# A nanobody against a Pseudomonadota copper-binding protein

## The starting design

The target was a copper-binding protein from Pseudomonadota: MHTVAKLALAAAILGTAPFSSHAASDETTPSASAQSDGQMSEGEIRKVDKEARKITIRHGELKNLEMPPMTMVFQVKEPEMVDKVKQGDKVSFLAEKIGGKFTVTQIQVKQ

The starting nanobody was: EVQLVESGGGVVQPGGSLRLSCVASRIPLRLLNMAWYRQTPGNQRDWLATISTEGDTNYADSVKGRFTVSRDNAKNTVYLQMNSLRPEDTALYYCRDLSRDYWGQGTLVTVSS

The binder sat over the target's Glu66 to Thr71 stretch, where a loop runs into a strand. Its framework Trp47 lay against both Pro68 and Pro69, while Asn33 in CDR1 touched Met70. In CDR2, Thr50 hydrogen-bonded to the Pro69 backbone and contacted Met70, Asp56 rested on Thr71, and Asn58 on Pro69. In CDR3, Arg96 hydrogen-bonded to the Glu66 backbone and Leu98 covered Pro68 and Met70.

All structures and binding effects here are computed estimates that experiments would have to confirm. Each round tested one substitution on the incumbent, the best design up to that point.

## CDR3 over Pro68 and Met70

In the first round, arginine in place of the binder's Leu98 sharply reduced predicted affinity. Leucine had nestled against the target's Pro68 and Met70, whereas the variant had no dependable pose. This nonpolar patch probably offers nothing to compensate for burying a charge.

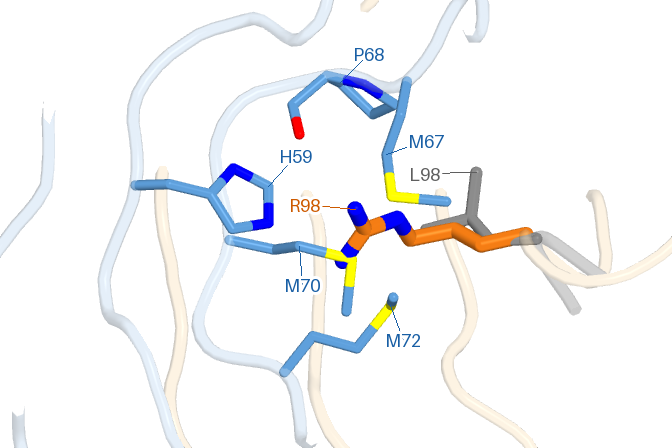
Arginine in place of Leu98, laid onto the earlier pose near Pro68 and Met70, with the old side chain gray, the new one orange and target residues blue. Dashes in these pictures mark polar contacts in a single prediction; the discussion ignores those that don't recur across predictions.

## CDR2 along the target's strands

With tyrosine in place of Ser52 in CDR2, the target was predicted to be bound less well than by the incumbent. Serine had only grazed the target's Met70 and Thr71, and the tyrosine variant could not be placed with confidence. There may be too little room for a ring.

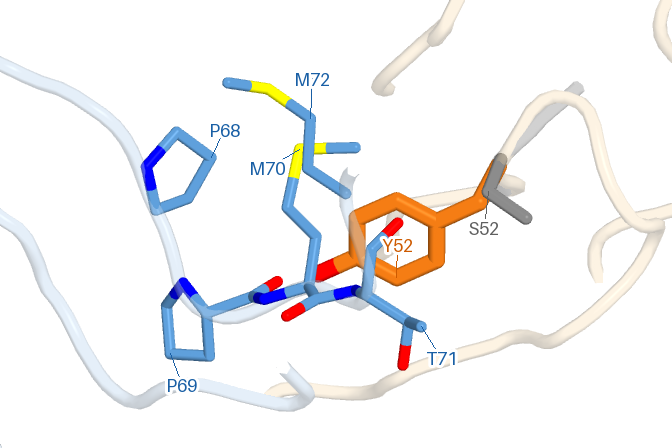
Tyrosine in place of Ser52, laid onto the earlier pose near Met70 and Thr71.

The variant with tryptophan in place of Thr57, also in CDR2, outperformed the incumbent in modelled binding and was carried forward. Threonine had scarcely reached the target's Arg58, but Trp57 hydrogen-bonded to it through its own backbone. The binder's Ser52 also gained a hydrogen bond to the Thr71 backbone, and its Glu54 settled against the target's Thr56 and Thr71. The benefit may have come from a better-seated loop rather than from any contact by the indole ring.

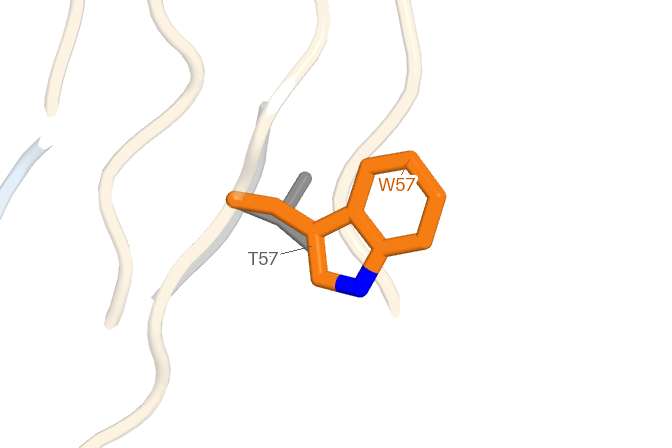
Tryptophan in place of Thr57, with no target residue near enough to be drawn.

Glutamine in place of the binder's Ser52 lowered predicted affinity. Serine had by now been both touching the target's Thr71 and bonding to its backbone. Glutamine instead met Met72 and Val73 and bonded to the Val73 backbone, in a different pose. The longer side chain seems to have found partners only at the expense of the existing fit.

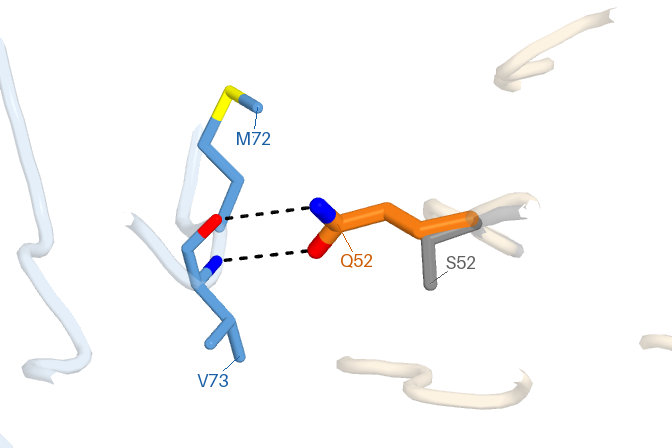
Glutamine in place of Ser52 beside Met72 and Val73, with the old binder laid onto the new pose.

Following the substitution of glutamate in place of the binder's Asp56, computed binding was far weaker. In the incumbent, this CDR2 aspartate formed salt bridges with the target's Arg46 and Arg58 and a hydrogen bond with Thr71. Glutamate held no lasting contact. The pose shifted, giving the binder's Tyr37, Arg45 and Arg96 new bonds to the target's Leu65 and Glu66, while Thr50 and Ser52 lost their hydrogen bonds. As the charge was unchanged, one extra methylene was apparently enough to misplace the carboxylate.

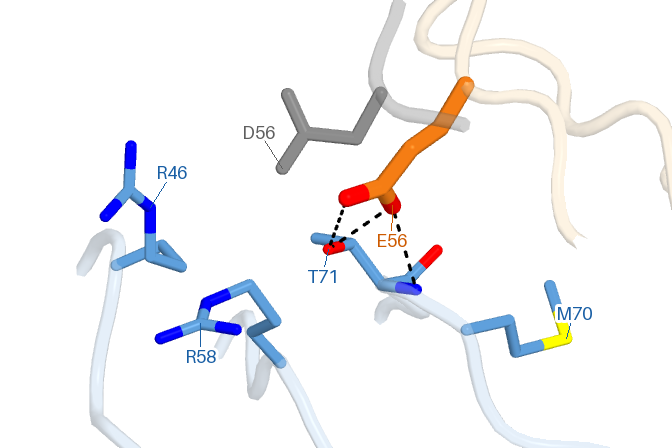
Glutamate in place of Asp56, with Arg46, Arg58 and Thr71.

The variant with isoleucine in place of the binder's Ser52 underperformed the incumbent in predicted binding. The bond to the target's Thr71 disappeared, isoleucine found no stable partner, and the binder docked differently. Aromatic, polar and aliphatic replacements had now all fallen short, which suggests that small size matters here.

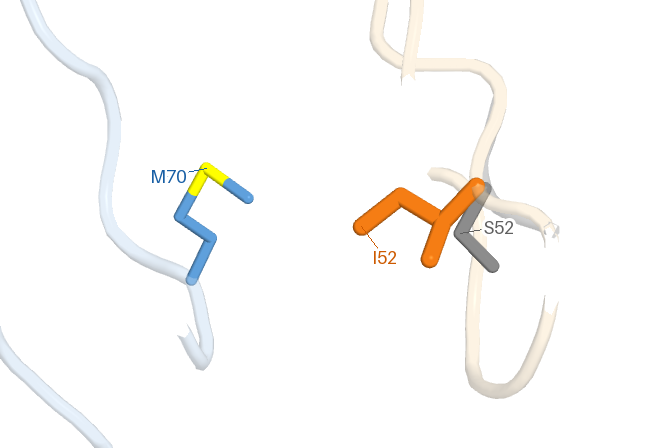
Isoleucine in place of Ser52 near Met70, with the old binder laid onto the new pose.

## CDR3 beside Glu66

Methionine in place of the binder's Arg96 greatly reduced predicted affinity. The arginine only brushed the target's Glu66 and Pro68 in the incumbent, yet the variant had no reliable pose. Such light contact does not explain the loss. A positive charge near Glu66, or support for the shape of CDR3, may have been involved.

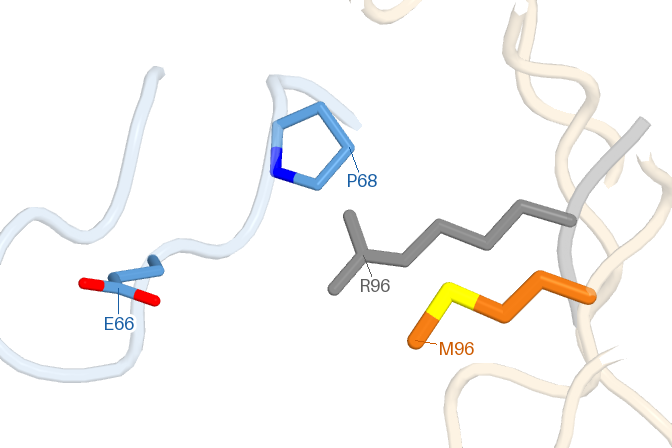
Methionine in place of Arg96, with Glu66 and Pro68.

## CDR2 and CDR1 around Pro69 and Met70

With tryptophan in place of Thr50 in CDR2, the target was expected to be bound more weakly. Like threonine, tryptophan bonded to the target's Pro69 backbone and touched Met70, and it also reached Pro68. However, the pose shifted toward contacts with Leu65 and Glu66, and the binder's Trp47 lost Pro69 while Ser52 lost its bond to Thr71. The bulky ring probably displaced its neighbours.

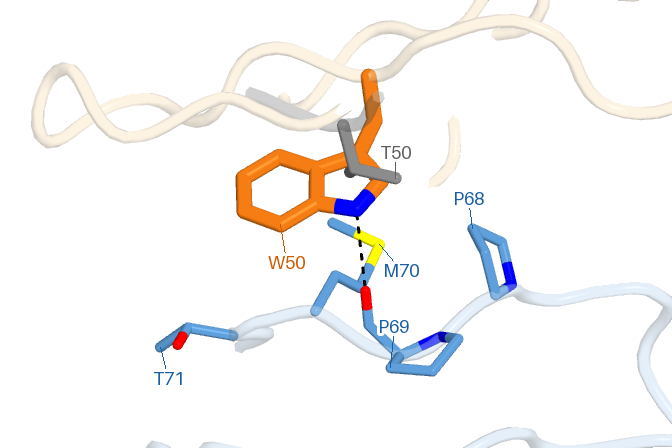
Tryptophan in place of Thr50, with Pro68, Pro69 and Met70.

The variant with glycine in place of the binder's Thr50 also trailed the incumbent in modelled binding. Glycine gave up the target's Pro69 and Met70 and hardly met Pro68. In a shifted pose, the binder's Ala35 and Tyr37 picked up Pro68 and Glu66 respectively, but Ser52 and Glu54 lost strand contacts. Removing the side chain likely left this spot underfilled.

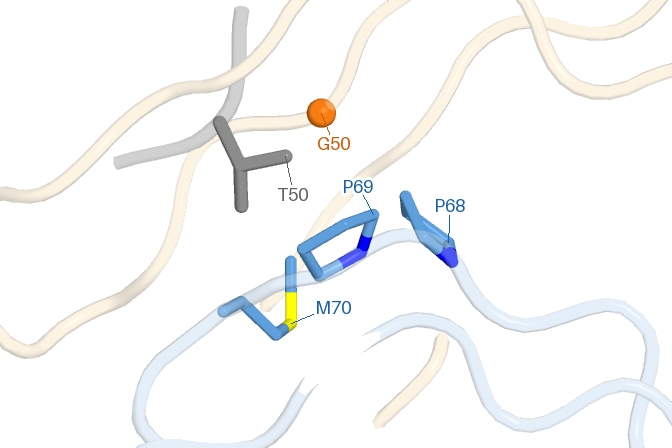
Glycine in place of Thr50, with Pro68, Pro69 and Met70.

Tyrosine in place of the binder's Thr50 reduced predicted affinity. It lay against the target's Pro68 and Met70 in a different pose, without the hydrogen bond to Pro69. As with tryptophan, the ring seems to have been too large for the original arrangement.

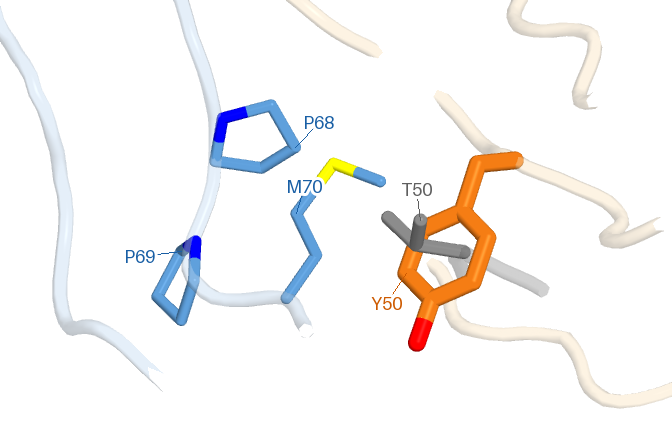
Tyrosine in place of Thr50, with Pro68, Pro69 and Met70.

With leucine in place of Asn33 in CDR1, computed binding fell below the incumbent's. Both side chains touched the target's Met70, so the greasier one found no new partner. Meanwhile the binder's Glu54 came away from the target's Thr56 and Thr71, hinting at an indirect disturbance of CDR2.

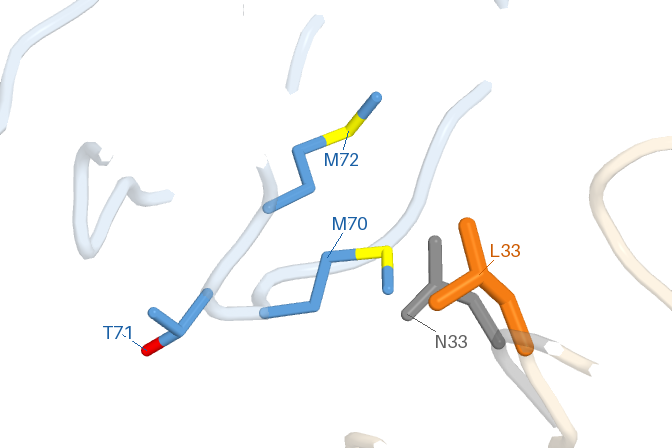
Leucine in place of Asn33, with Met70, Thr71 and Met72.

The variant with tryptophan in place of the binder's Asn58 fell far short of the incumbent in predicted binding. Asparagine had rested on the target's Pro69, while tryptophan spread across Arg58, Pro69, Met70 and Thr71. Yet the binder's Thr50 lost Met70, Ser52 lost its bond to Thr71, and Glu54 left the target's Thr56. The ring may have wedged the rest of CDR2 away.

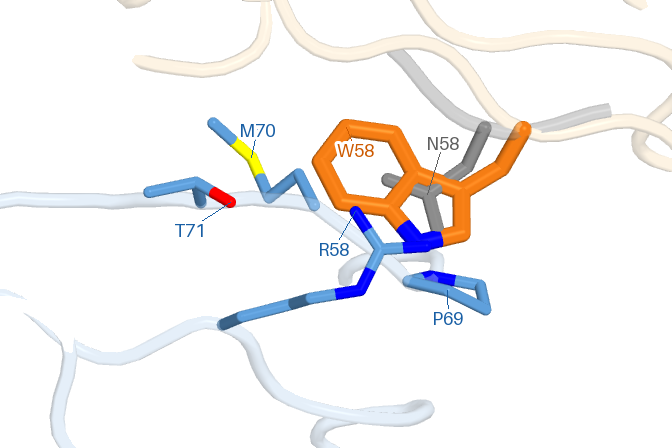
Tryptophan in place of Asn58, with the target's Arg58, Pro69, Met70 and Thr71.

Isoleucine in place of the binder's Thr50 was about neutral for predicted affinity, and threonine stayed. Isoleucine traded the target's Pro69 and Met70 for Pro68, and the shifted binder gained bonds to Leu65 and Glu66 while losing Ser52 and Glu54 contacts. Isoleucine matched the incumbent without the Pro69 hydrogen bond, whereas tryptophan had kept it and done worse. A moderate, branched shape therefore seems more important than that bond.

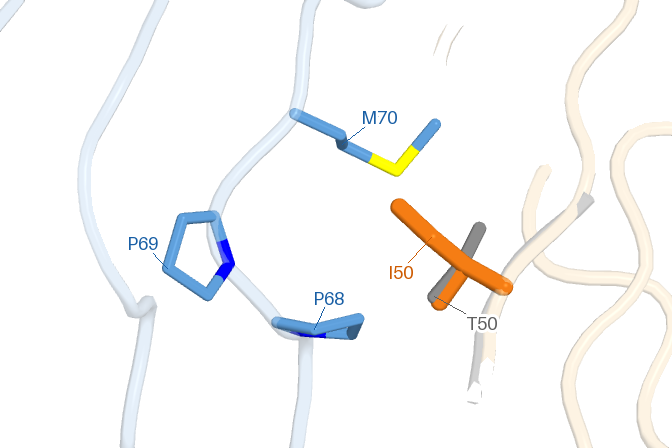
Isoleucine in place of Thr50 near Pro68, Pro69 and Met70, with the old binder laid onto the new pose.

## CDR3 between Met67 and Phe102

With asparagine in place of Ser99 in CDR3, the target was predicted to be bound about as well as before, and the incumbent stood. Both residues hydrogen-bonded to the target's Lys97 through their backbone, an interaction that needs no particular side chain. The binder's Glu54 lost the target's Thr56 at no evident cost.

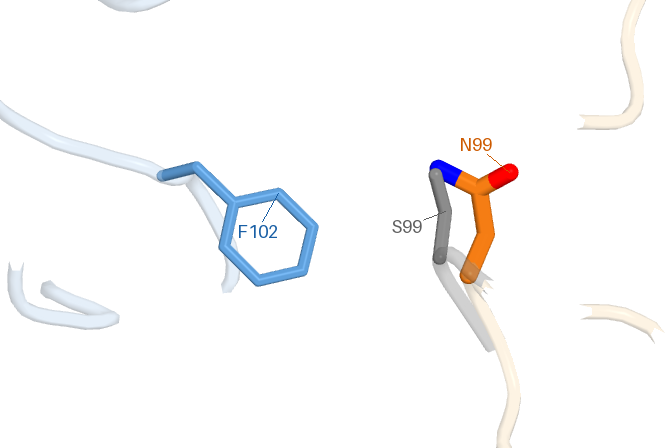
Asparagine in place of Ser99, with Phe102.

The variant with isoleucine in place of the binder's Ser99 surpassed the incumbent in modelled binding and replaced it. The bond to the target's Lys97 gave way to contact with Phe102, and the binder's Ser52 lost its bond to Thr71. Covering the aromatic ring with a nonpolar side chain plausibly outweighed those losses.

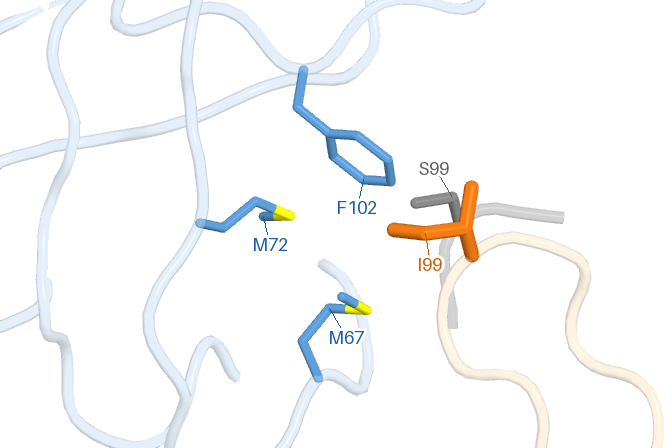
Isoleucine in place of Ser99, with Met67, Met72 and Phe102.

Isoleucine in place of the binder's Leu98 enhanced predicted affinity and was kept. It preserved leucine's contacts with the target's Pro68 and Met70 and added Met67, so the different branching probably suited this nonpolar surface better. The gain came even though the binder's Asp101 now sat close to the like-charged Glu66 of the target.

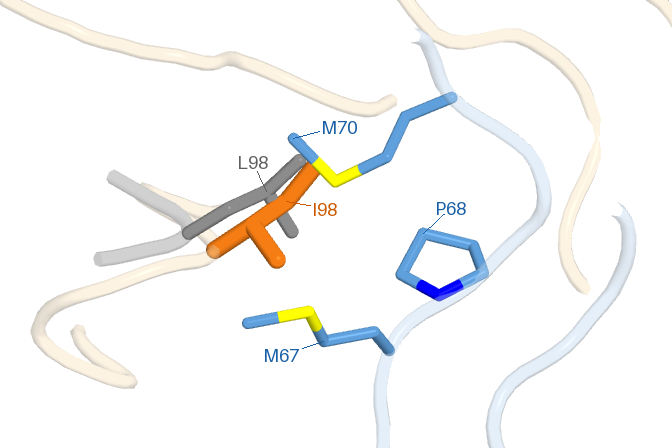
Isoleucine in place of Leu98, with Met67, Pro68 and Met70.

## The resulting complex

The best design overall carried Trp57, Ile98 and Ile99: EVQLVESGGGVVQPGGSLRLSCVASRIPLRLLNMAWYRQTPGNQRDWLATISTEGDWNYADSVKGRFTVSRDNAKNTVYLQMNSLRPEDTALYYCRDIIRDYWGQGTLVTVSS

Its interface was modelled with confidence, and its predicted binding was far better than that of the starting design.

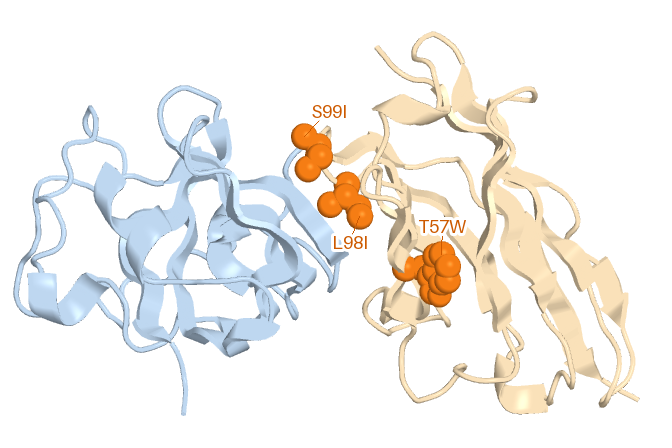
The whole final complex, with the target pale blue, the binder pale orange and the side chains that differ from the start as orange spheres.

## What this target wants from a binder

The predictions favor nonpolar cover for the target's Met67, Pro68, Pro69, Met70 and Phe102. Binder Trp47 lay on the prolines throughout the designs carried forward, and isoleucine was preferred at both 98 and 99. At the polar edge, they favor aspartate at binder position 56, paired with the target's Arg46 and Arg58, alongside tryptophan at 57. They also favor keeping the binder's Arg96 near Glu66, a small serine at 52, a medium branched residue at 50, and asparagine at 33 and 58.

The changes to avoid, on these predictions, are arginine at binder position 98, a longer acid at 56, methionine at 96, leucine at 33, larger side chains at 52, rings at 50 or 58, and glycine at 50. Extra contacts at one position were a poor guide when they came with losses across the rest of CDR2.